Designing a minibinder against CutA

The target is the bacterial divalent-cation tolerance protein CutA.

Target sequence: MAETNGHCVILTTCPSREEAHRLASLLVRGHLAACVQITEITSCYEWKGEVKTEPEQLLFIKALSDAFGEIERLITENHSYEVPEIVQIPIERGYPPYLRWIDEVTGS

Starting binder: GRRRLVLEAPNLRVVAYQVGDLAAIAVRLNGKKAFLDMNLDTLEVTLVNISEMSPAEAARAERIMLAVAREIAREYRRSGGRSSSRRRQ

Predicted structure:
Amino acid sequence: MAETNGHCVILTTCPSREEAHRLASLLVRGHLAACVQITEITSCYEWKGEVKTEPEQLLFIKALSDAFGEIERLITENHSYEVPEIVQIPIERGYPPYLRWIDEVTGS
Amino acid sequence: GRRRLVLEAPNLRVVAYQVGDLAAIAVRLNGKKAFLDMNLDTLEVTLVNISEMSPAEAARAERIMLAVAREIAREYRRSGGRSSSRRRQ
């Protein structure tokens, strides 16, 4: 049977560094994510009929794939946006000690 | 981390997260959001973020968030919990 506990990167975006750091802290201290990397991005998108170009913070959340539901709930409940980006990208292959570290910090 | 759904009503939802020494309270009141963080060891409020609320709504949201955070702090201290070193002594 296929492995049921894969690893993933979950993406979400925030309007500010403060919110990004807060979400990252909740995820890591709550042991839902092993790591959250944060980078500044420029987003271009249409919302309510307007094209917007705005600086945002992009979060790369390293976690077990099975944690998506719980991570999604935490993000939606603590995110200032009404419809935040929350998408999961499975990790097809990773450096085994790094993946094992994800298991250790989120799976126990 | 521990999540608690504190209250669910049509115009008021209150959720609390406890992660180590941090209590993070989220309120949705009349479609608007507010957040409060409290350090459970120091009892310091380290974040209050209330936007797009009337003064009355903001005051109500803040009162709710503080009450919830304080209750979590009382439970935290009662458990001796995050001060596990005291139990070792």
């Amino acid at each position: 049977m296929a492995e049921t506990n894969g690893h993933c990167v979950i993406l979400t975006t925030c309007p500010s560094r403060e919110e990004a750091h807060r979400l990252a802290s909740l995820l890591v201290r709550g042991h839902l994510a092993a790591c959250v990397q944060i980078t500044e991005i420029t987003s271009c998108y249409e919302w309510k009929g307007e094209v917007k170009t705005e600086p945002e913070q992009l979060l790369f959340i390293k976690a077990l794939s099975d944690a998506f539901g719980e991570i999604e709930r935490l993000i939606t409940e603590n995110h200032s946006y009404e419809v935040p980006e929350i998408v999961q990208i499975p990790i097809e292959r990773g450096y085994p000690p790094y993946l094992r570290w994800i298991d250790e910090v989120t799976g126990s | 981390g521990r999540r608690r759904l504190v209250l669910e009503a049509p115009n008021l939802r209150v959720v609390a997260y406890q992660v180590g020494d941090l209590a993070a309270i989220a309120v949705r009141l009349n479609g608007k959001k507010a957040f409060l963080d409290m350090n459970l060891d120091t009892l310091e409020v380290t974040l209050v973020n209330i936007s797009e609320m009337s003064p009355a709504e903001a005051a109500r949201a803040e009162r709710i968030m503080l009450a919830v955070a304080r209750e979590i702090a009382r439970e935290y201290r009662r458990s001796g919990g995050r001060s596990s070193s005291r139990r070792r002594q």

All structures and outcomes described here are computed predictions, and none has been tested experimentally.

1. We begin with F35N, in the binder's fourth strand, and predicted affinity decreases relative to the starting design, our reference. Phe35 rests against Arg22 and Asn78 of the target. Asparagine gives up that packing for a hydrogen bond to the backbone of target Glu77, and binder Ala24 loses touch with target Leu26. A small polar group seems a poor substitute for the ring, and we keep phenylalanine.

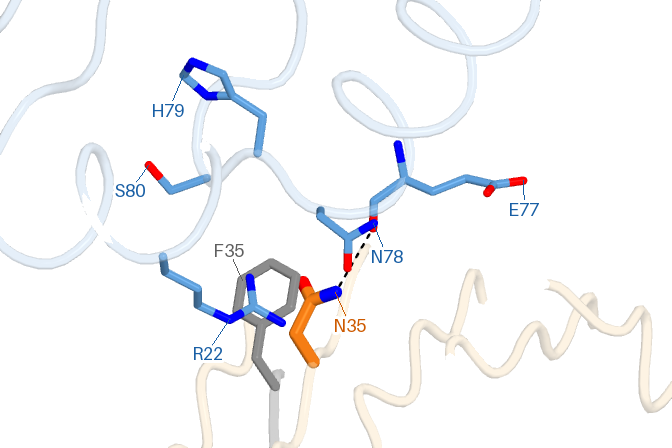
F35N with target Arg22, Glu77, Asn78, His79 and Ser80; in the close-ups the old side chain is gray, the new one orange and the target's residues blue. In every panel, a dashed line is a polar contact in that particular model; some don't hold up in repeat predictions, and the text doesn't count them.

2. R28S, in the third strand, is predicted to be tolerated. Arg28 forms a salt bridge with Glu82 in a target loop, whereas serine makes no lasting contact with CutA. That charge pair apparently contributes little, perhaps because water competes for both partners. With nothing gained, the reference stays as it is.

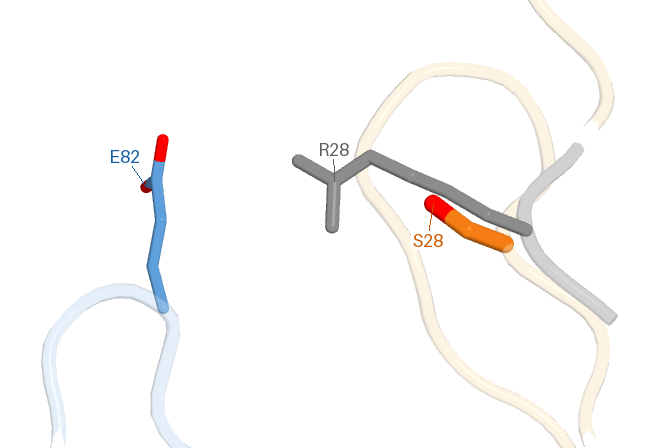
R28S beside target Glu82.

3. D37G, in the fourth strand, is predicted to be severely damaging. Asp37 lies against Arg22 on a target helix and forms a salt bridge with it. With glycine, the calculation cannot place the binder reliably, so we have no new contacts to interpret. Losing the charge pair is a plausible cause, though glycine can also loosen a strand. Asp37 stays.

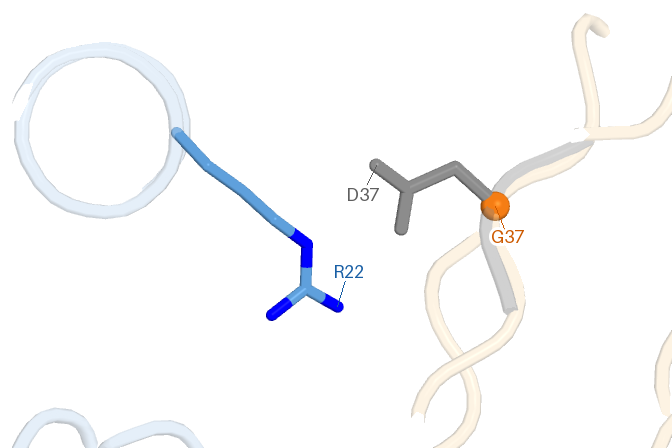
D37G near target Arg22, with the variant superimposed on the earlier design's pose.

4. With L47V, in the fifth strand, predicted affinity is essentially unchanged. Leu47 touches target Arg22, and the shorter valine no longer reliably reaches the target. Elsewhere, binder Val19 loses its backbone hydrogen bond to target Arg29, while binder Gly1 gains one to target Gly30. Either these shifts balance or leucine's contact is worth little. The change is not carried forward.

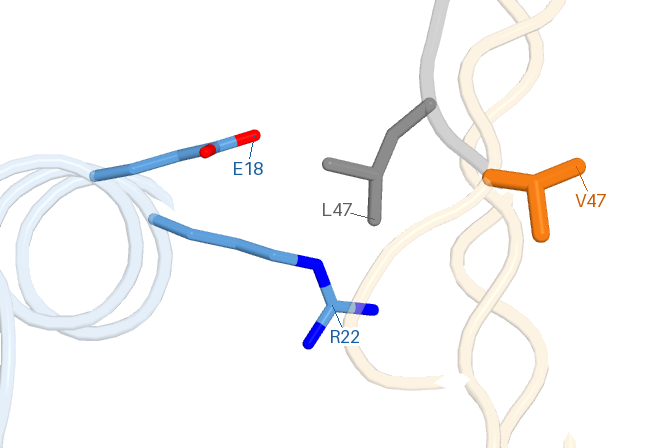
L47V with target Glu18 and Arg22.

5. Next comes D37E, which is predicted to diminish binding sharply. Glutamate keeps the negative charge and still lies against target Arg22, but the salt bridge is gone, and binder Tyr17 loses contact with target Asn78. The extra methylene probably puts the carboxylate out of position. Together with the glycine result, this suggests that position 37 needs both the charge and the reach of aspartate, which we retain.

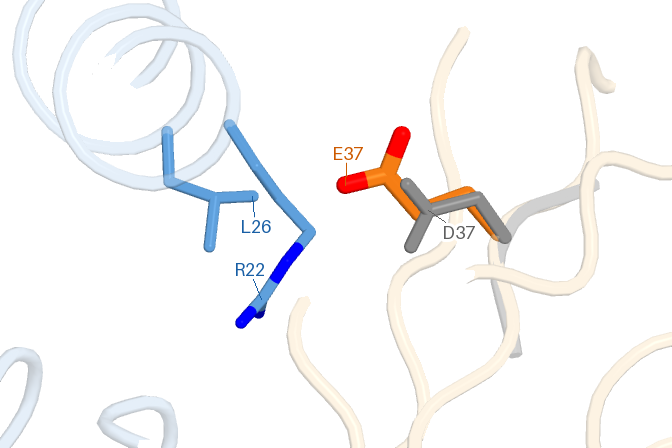
D37E with target Arg22 and Leu26.

6. K33N, in the fourth strand, is disfavored by the calculation. Lys33 donates hydrogen bonds to the target backbone at Thr76, His79 and Tyr81, where a helix runs into a loop. Asparagine bonds to the backbone of His79 and Ser80 instead. Carbonyl oxygens at the end of a helix welcome a positive charge, which a short, neutral amide cannot supply. That may explain the loss, and lysine remains.

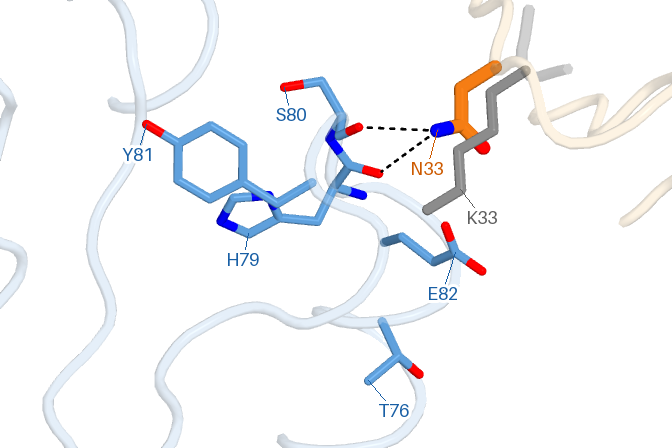
K33N with target Thr76, His79, Ser80, Tyr81 and Glu82.

7. For Y17N, in the second strand, predicted affinity decreases. Tyr17 covers target Leu74 and Asn78 and hydrogen bonds to Glu77, while asparagine only grazes Glu77 and Asn78. The binder's N-terminus also rearranges: Arg3 leaves target Arg73 and Glu77, Arg4 moves against Arg73, and Arg2 pairs with target Glu70. These new contacts do not appear to make up for what is lost, so the reference is unchanged.

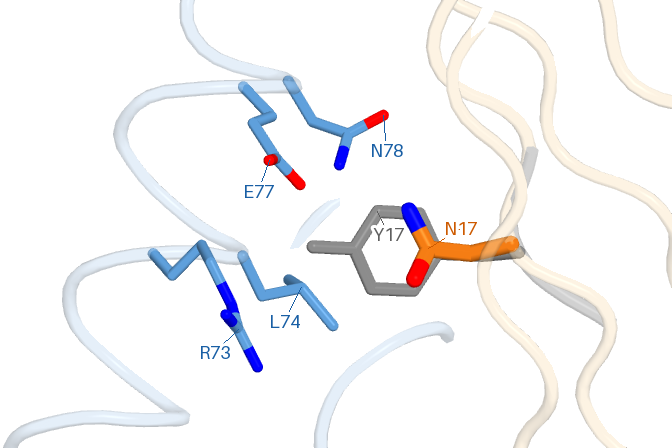
Y17N with target Arg73, Leu74, Glu77 and Asn78.

8. F35Y adds just a hydroxyl group, and it is predicted to diminish binding. The ring still meets target Arg22 but no longer Asn78. Binder Leu47 also parts from Arg22, and binder Val19 loses its hydrogen bond to target Arg29. We can infer that the site accommodates the added polar tip poorly and that being aromatic is not enough. Phe35 stays.

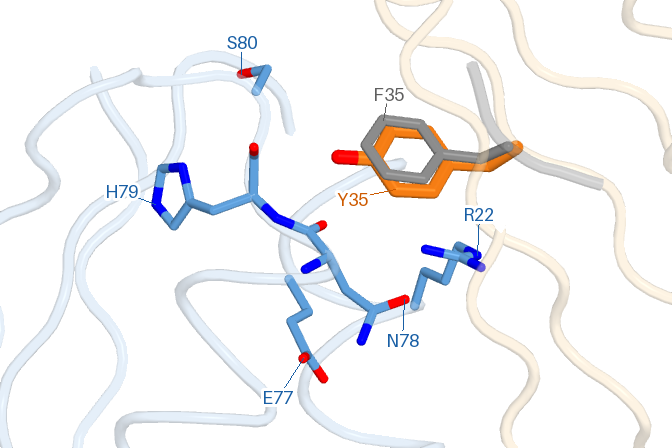
F35Y with target Arg22, Glu77, Asn78, His79 and Ser80.

9. L47F is predicted to boost binding. Where leucine touches only Arg22 of the target, phenylalanine extends along the same helix to Glu18 as well. A flat ring suits the guanidinium group and the aliphatic stems of these charged residues, and the broader coverage probably accounts for the gain. Binder Tyr17 also settles against target Glu77, although Val19 loses its backbone hydrogen bond to target Arg29. This variant becomes the reference.

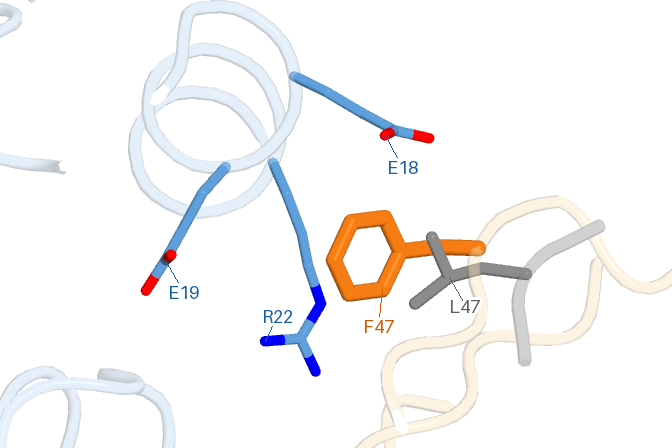
L47F with target Glu18, Glu19 and Arg22.

10. At the same position, F47Q brings a large decrease in predicted affinity against the new reference. Glutamine hydrogen bonds to target Arg22 but gives up the ring's packing against both Glu18 and Arg22. Binder Phe35 also slips away from target His79, and Tyr17 loses its packing with target Glu77. Charged as this patch is, it seems to reward a broad nonpolar face more than a hydrogen bond. We keep Phe47.

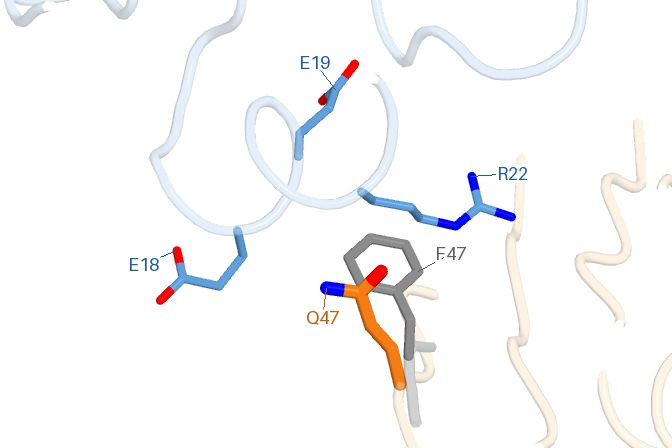
F47Q with target Glu18, Glu19 and Arg22.

11. A24V, in the third strand, is strongly disfavored by the calculation. Alanine and valine both touch target Leu26, so the added bulk finds no new partner. Meanwhile binder Tyr17 loses contact with target Asn78, and binder Val19 with target Gly30. The likely reading is that the fit is already close here, and the branched side chain holds the binder's sheet away from the target helices. Alanine is retained.

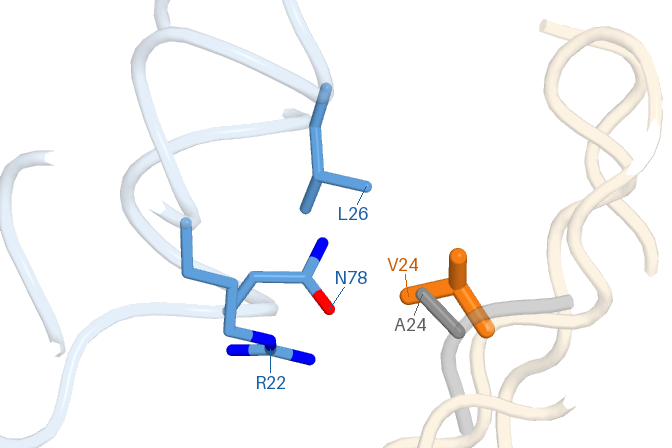
A24V with target Arg22, Leu26 and Asn78.

12. F35L is predicted to be damaging. In the current reference, Phe35 contacts target Arg22, Asn78, His79 and Ser80, and leucine reaches all of these except His79. Other contacts shift both ways: binder Val19, for example, regains its hydrogen bond to target Arg29 but leaves Gly30, and binder Lys33 loses its packing with target Ser80. Hydrophobicity alone seems insufficient without the ring's size and shape, so the reference stands.

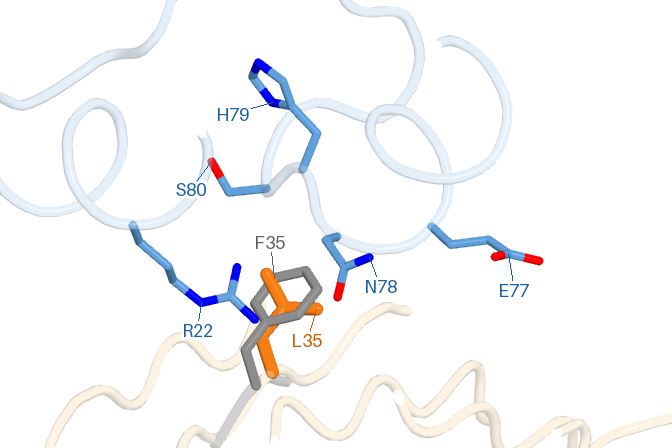
F35L with target Arg22, Glu77, Asn78, His79 and Ser80.

13. N49A, in the fifth strand, leaves predicted affinity about where it is. Neither asparagine nor alanine holds a persistent contact with the target, so removing the amide takes nothing obvious from the interface. The change is not adopted.

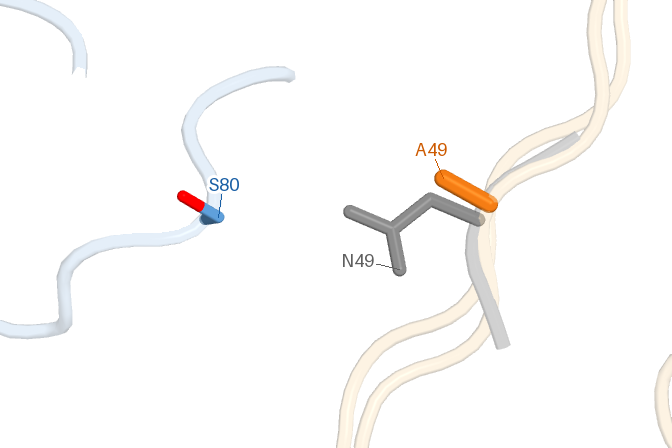
N49A near target Ser80.

14. R13K, in the second strand, is neutral in the calculation. Arginine and lysine each form a salt bridge with target Glu77. Either long, flexible, positive side chain can apparently do the job, in contrast to position 37, where conserving the charge is not enough. The reference keeps Arg13.

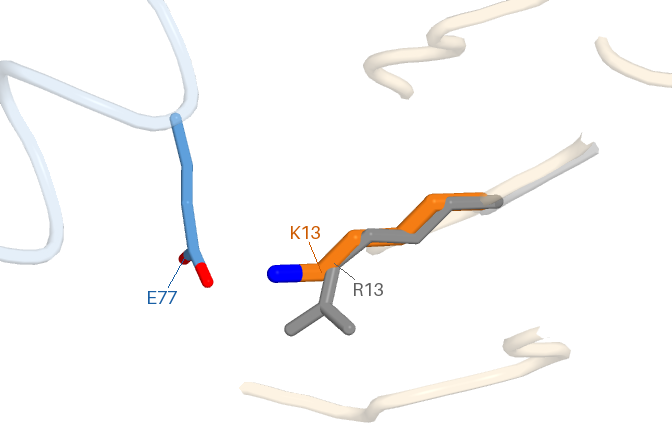
R13K beside target Glu77.

15. Y17W is predicted to be advantageous. Tryptophan keeps tyrosine's contacts with target Leu74 and Glu77, including the hydrogen bond to Glu77, and trades Asn78 for Glu70 and Arg73. Binder Arg2 gains a salt bridge to Glu70 and a hydrogen bond to the backbone of target Gly30, while binder Arg3 settles against Glu77. Given the asparagine result, this helix appears to favor a large ring that can also donate a hydrogen bond. The variant, carrying Trp17 and Phe47, becomes the reference.

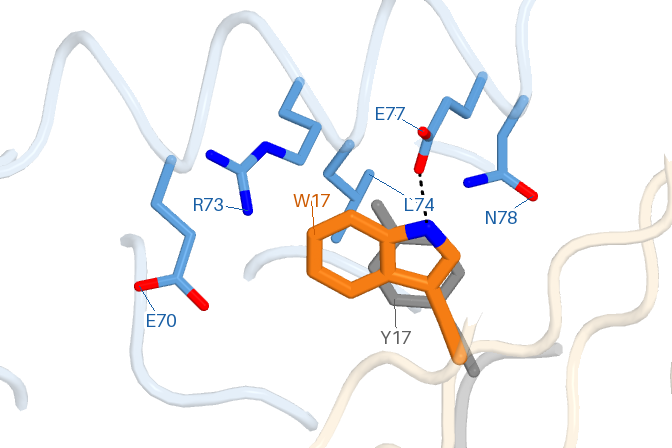
Y17W with target Glu70, Arg73, Leu74, Glu77 and Asn78.

16. With F35Q, predicted affinity decreases steeply. Glutamine stays against target Arg22 and hydrogen bonds to the backbone of Asn78, but the ring's packing with Asn78, His79 and Ser80 disappears. Binder Arg2 also loses its bond to target Gly30. As with asparagine, a new hydrogen bond seems unable to replace a well-fitted nonpolar surface, and Phe35 remains.

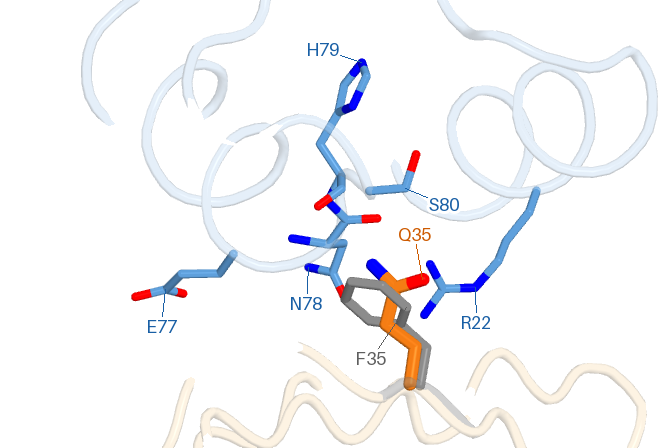
F35Q with target Arg22, Glu77, Asn78, His79 and Ser80.

17. E52L, in a binder loop, is predicted to be tolerated, with no clear gain. Glutamate and leucine each only brush target Ser80. The position probably lies too far out on the rim for its charge or hydrophobicity to matter much, and we keep the reference.

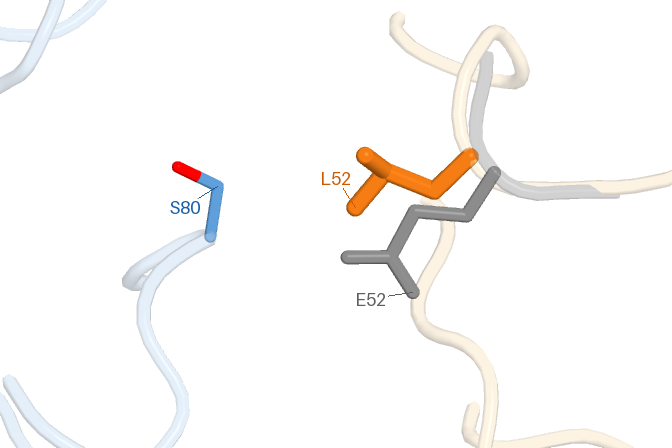
E52L near target Ser80.

18. R3M, in the first strand, is predicted to diminish binding greatly. Arg3 lies against target Arg73, despite their like charges, and both touches Glu77 and forms a salt bridge with it. Methionine removes the potential repulsion but keeps only the Arg73 contact. Binder Trp17 also loses its hydrogen bond to Glu77 and its contact with target Glu70, and binder Arg2 loses its salt bridge to Glu70. Arg3 thus seems to hold this group of interactions together, and it stays.

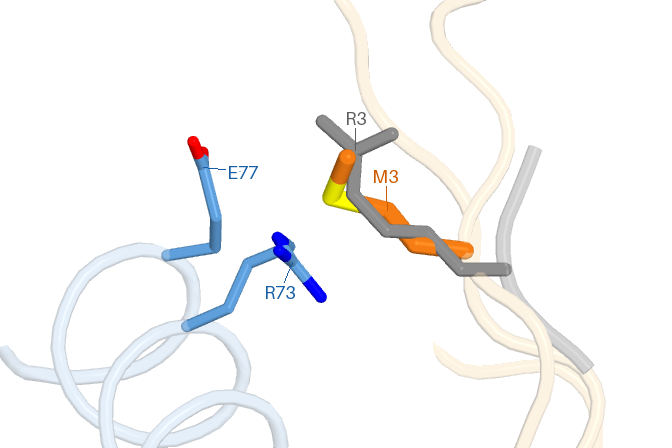
R3M with target Arg73 and Glu77.

The best design overall is variant 15, which carries L47F and Y17W. The calculation favors it over the starting design by a wide margin and models its interface with confidence.

Final binder: GRRRLVLEAPNLRVVAWQVGDLAAIAVRLNGKKAFLDMNLDTLEVTFVNISEMSPAEAARAERIMLAVAREIAREYRRSGGRSSSRRRQ

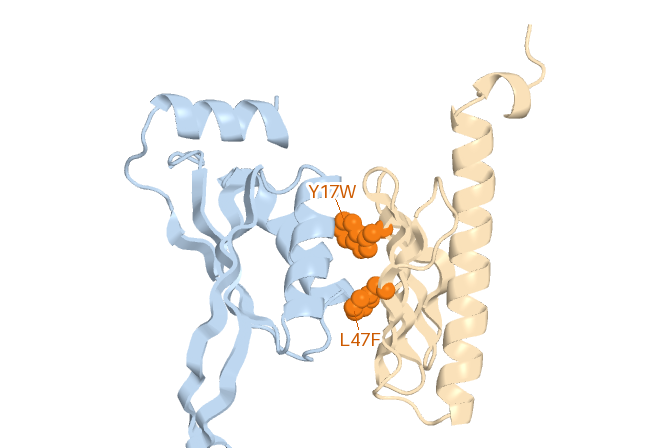
The whole final complex, with the target in pale blue, the binder in pale orange and the side chains that differ from the start as orange spheres.

So what does CutA want from a binder? The predictions favor a sheet that lays aromatic side chains across two target helices and the adjoining loop. Along the helix bearing Glu70, Arg73, Leu74 and Glu77, they favor tryptophan at binder position 17. Over target Glu18 and Arg22, they favor phenylalanine at position 47. Between target Arg22 and the stretch from Asn78 to Ser80, phenylalanine at position 35 is preferred to every alternative tried, including tyrosine and leucine.

Around these rings, the predictions favor well-placed charges: aspartate at binder position 37 for target Arg22, arginine at position 3 for target Glu77, and lysine at position 33 for the target backbone around His79 and Tyr81. Position 24, facing target Leu26, is best kept as small as alanine. There is more freedom at position 13, where lysine serves as well as arginine, and at positions 28, 49 and 52, where the changes tried make little predicted difference.

The calculation argues against trading an interface ring for a polar amide, even one that makes a hydrogen bond. It also argues against adding bulk opposite target Leu26, lengthening or removing Asp37, and neutralizing Arg3 merely because a like charge sits nearby.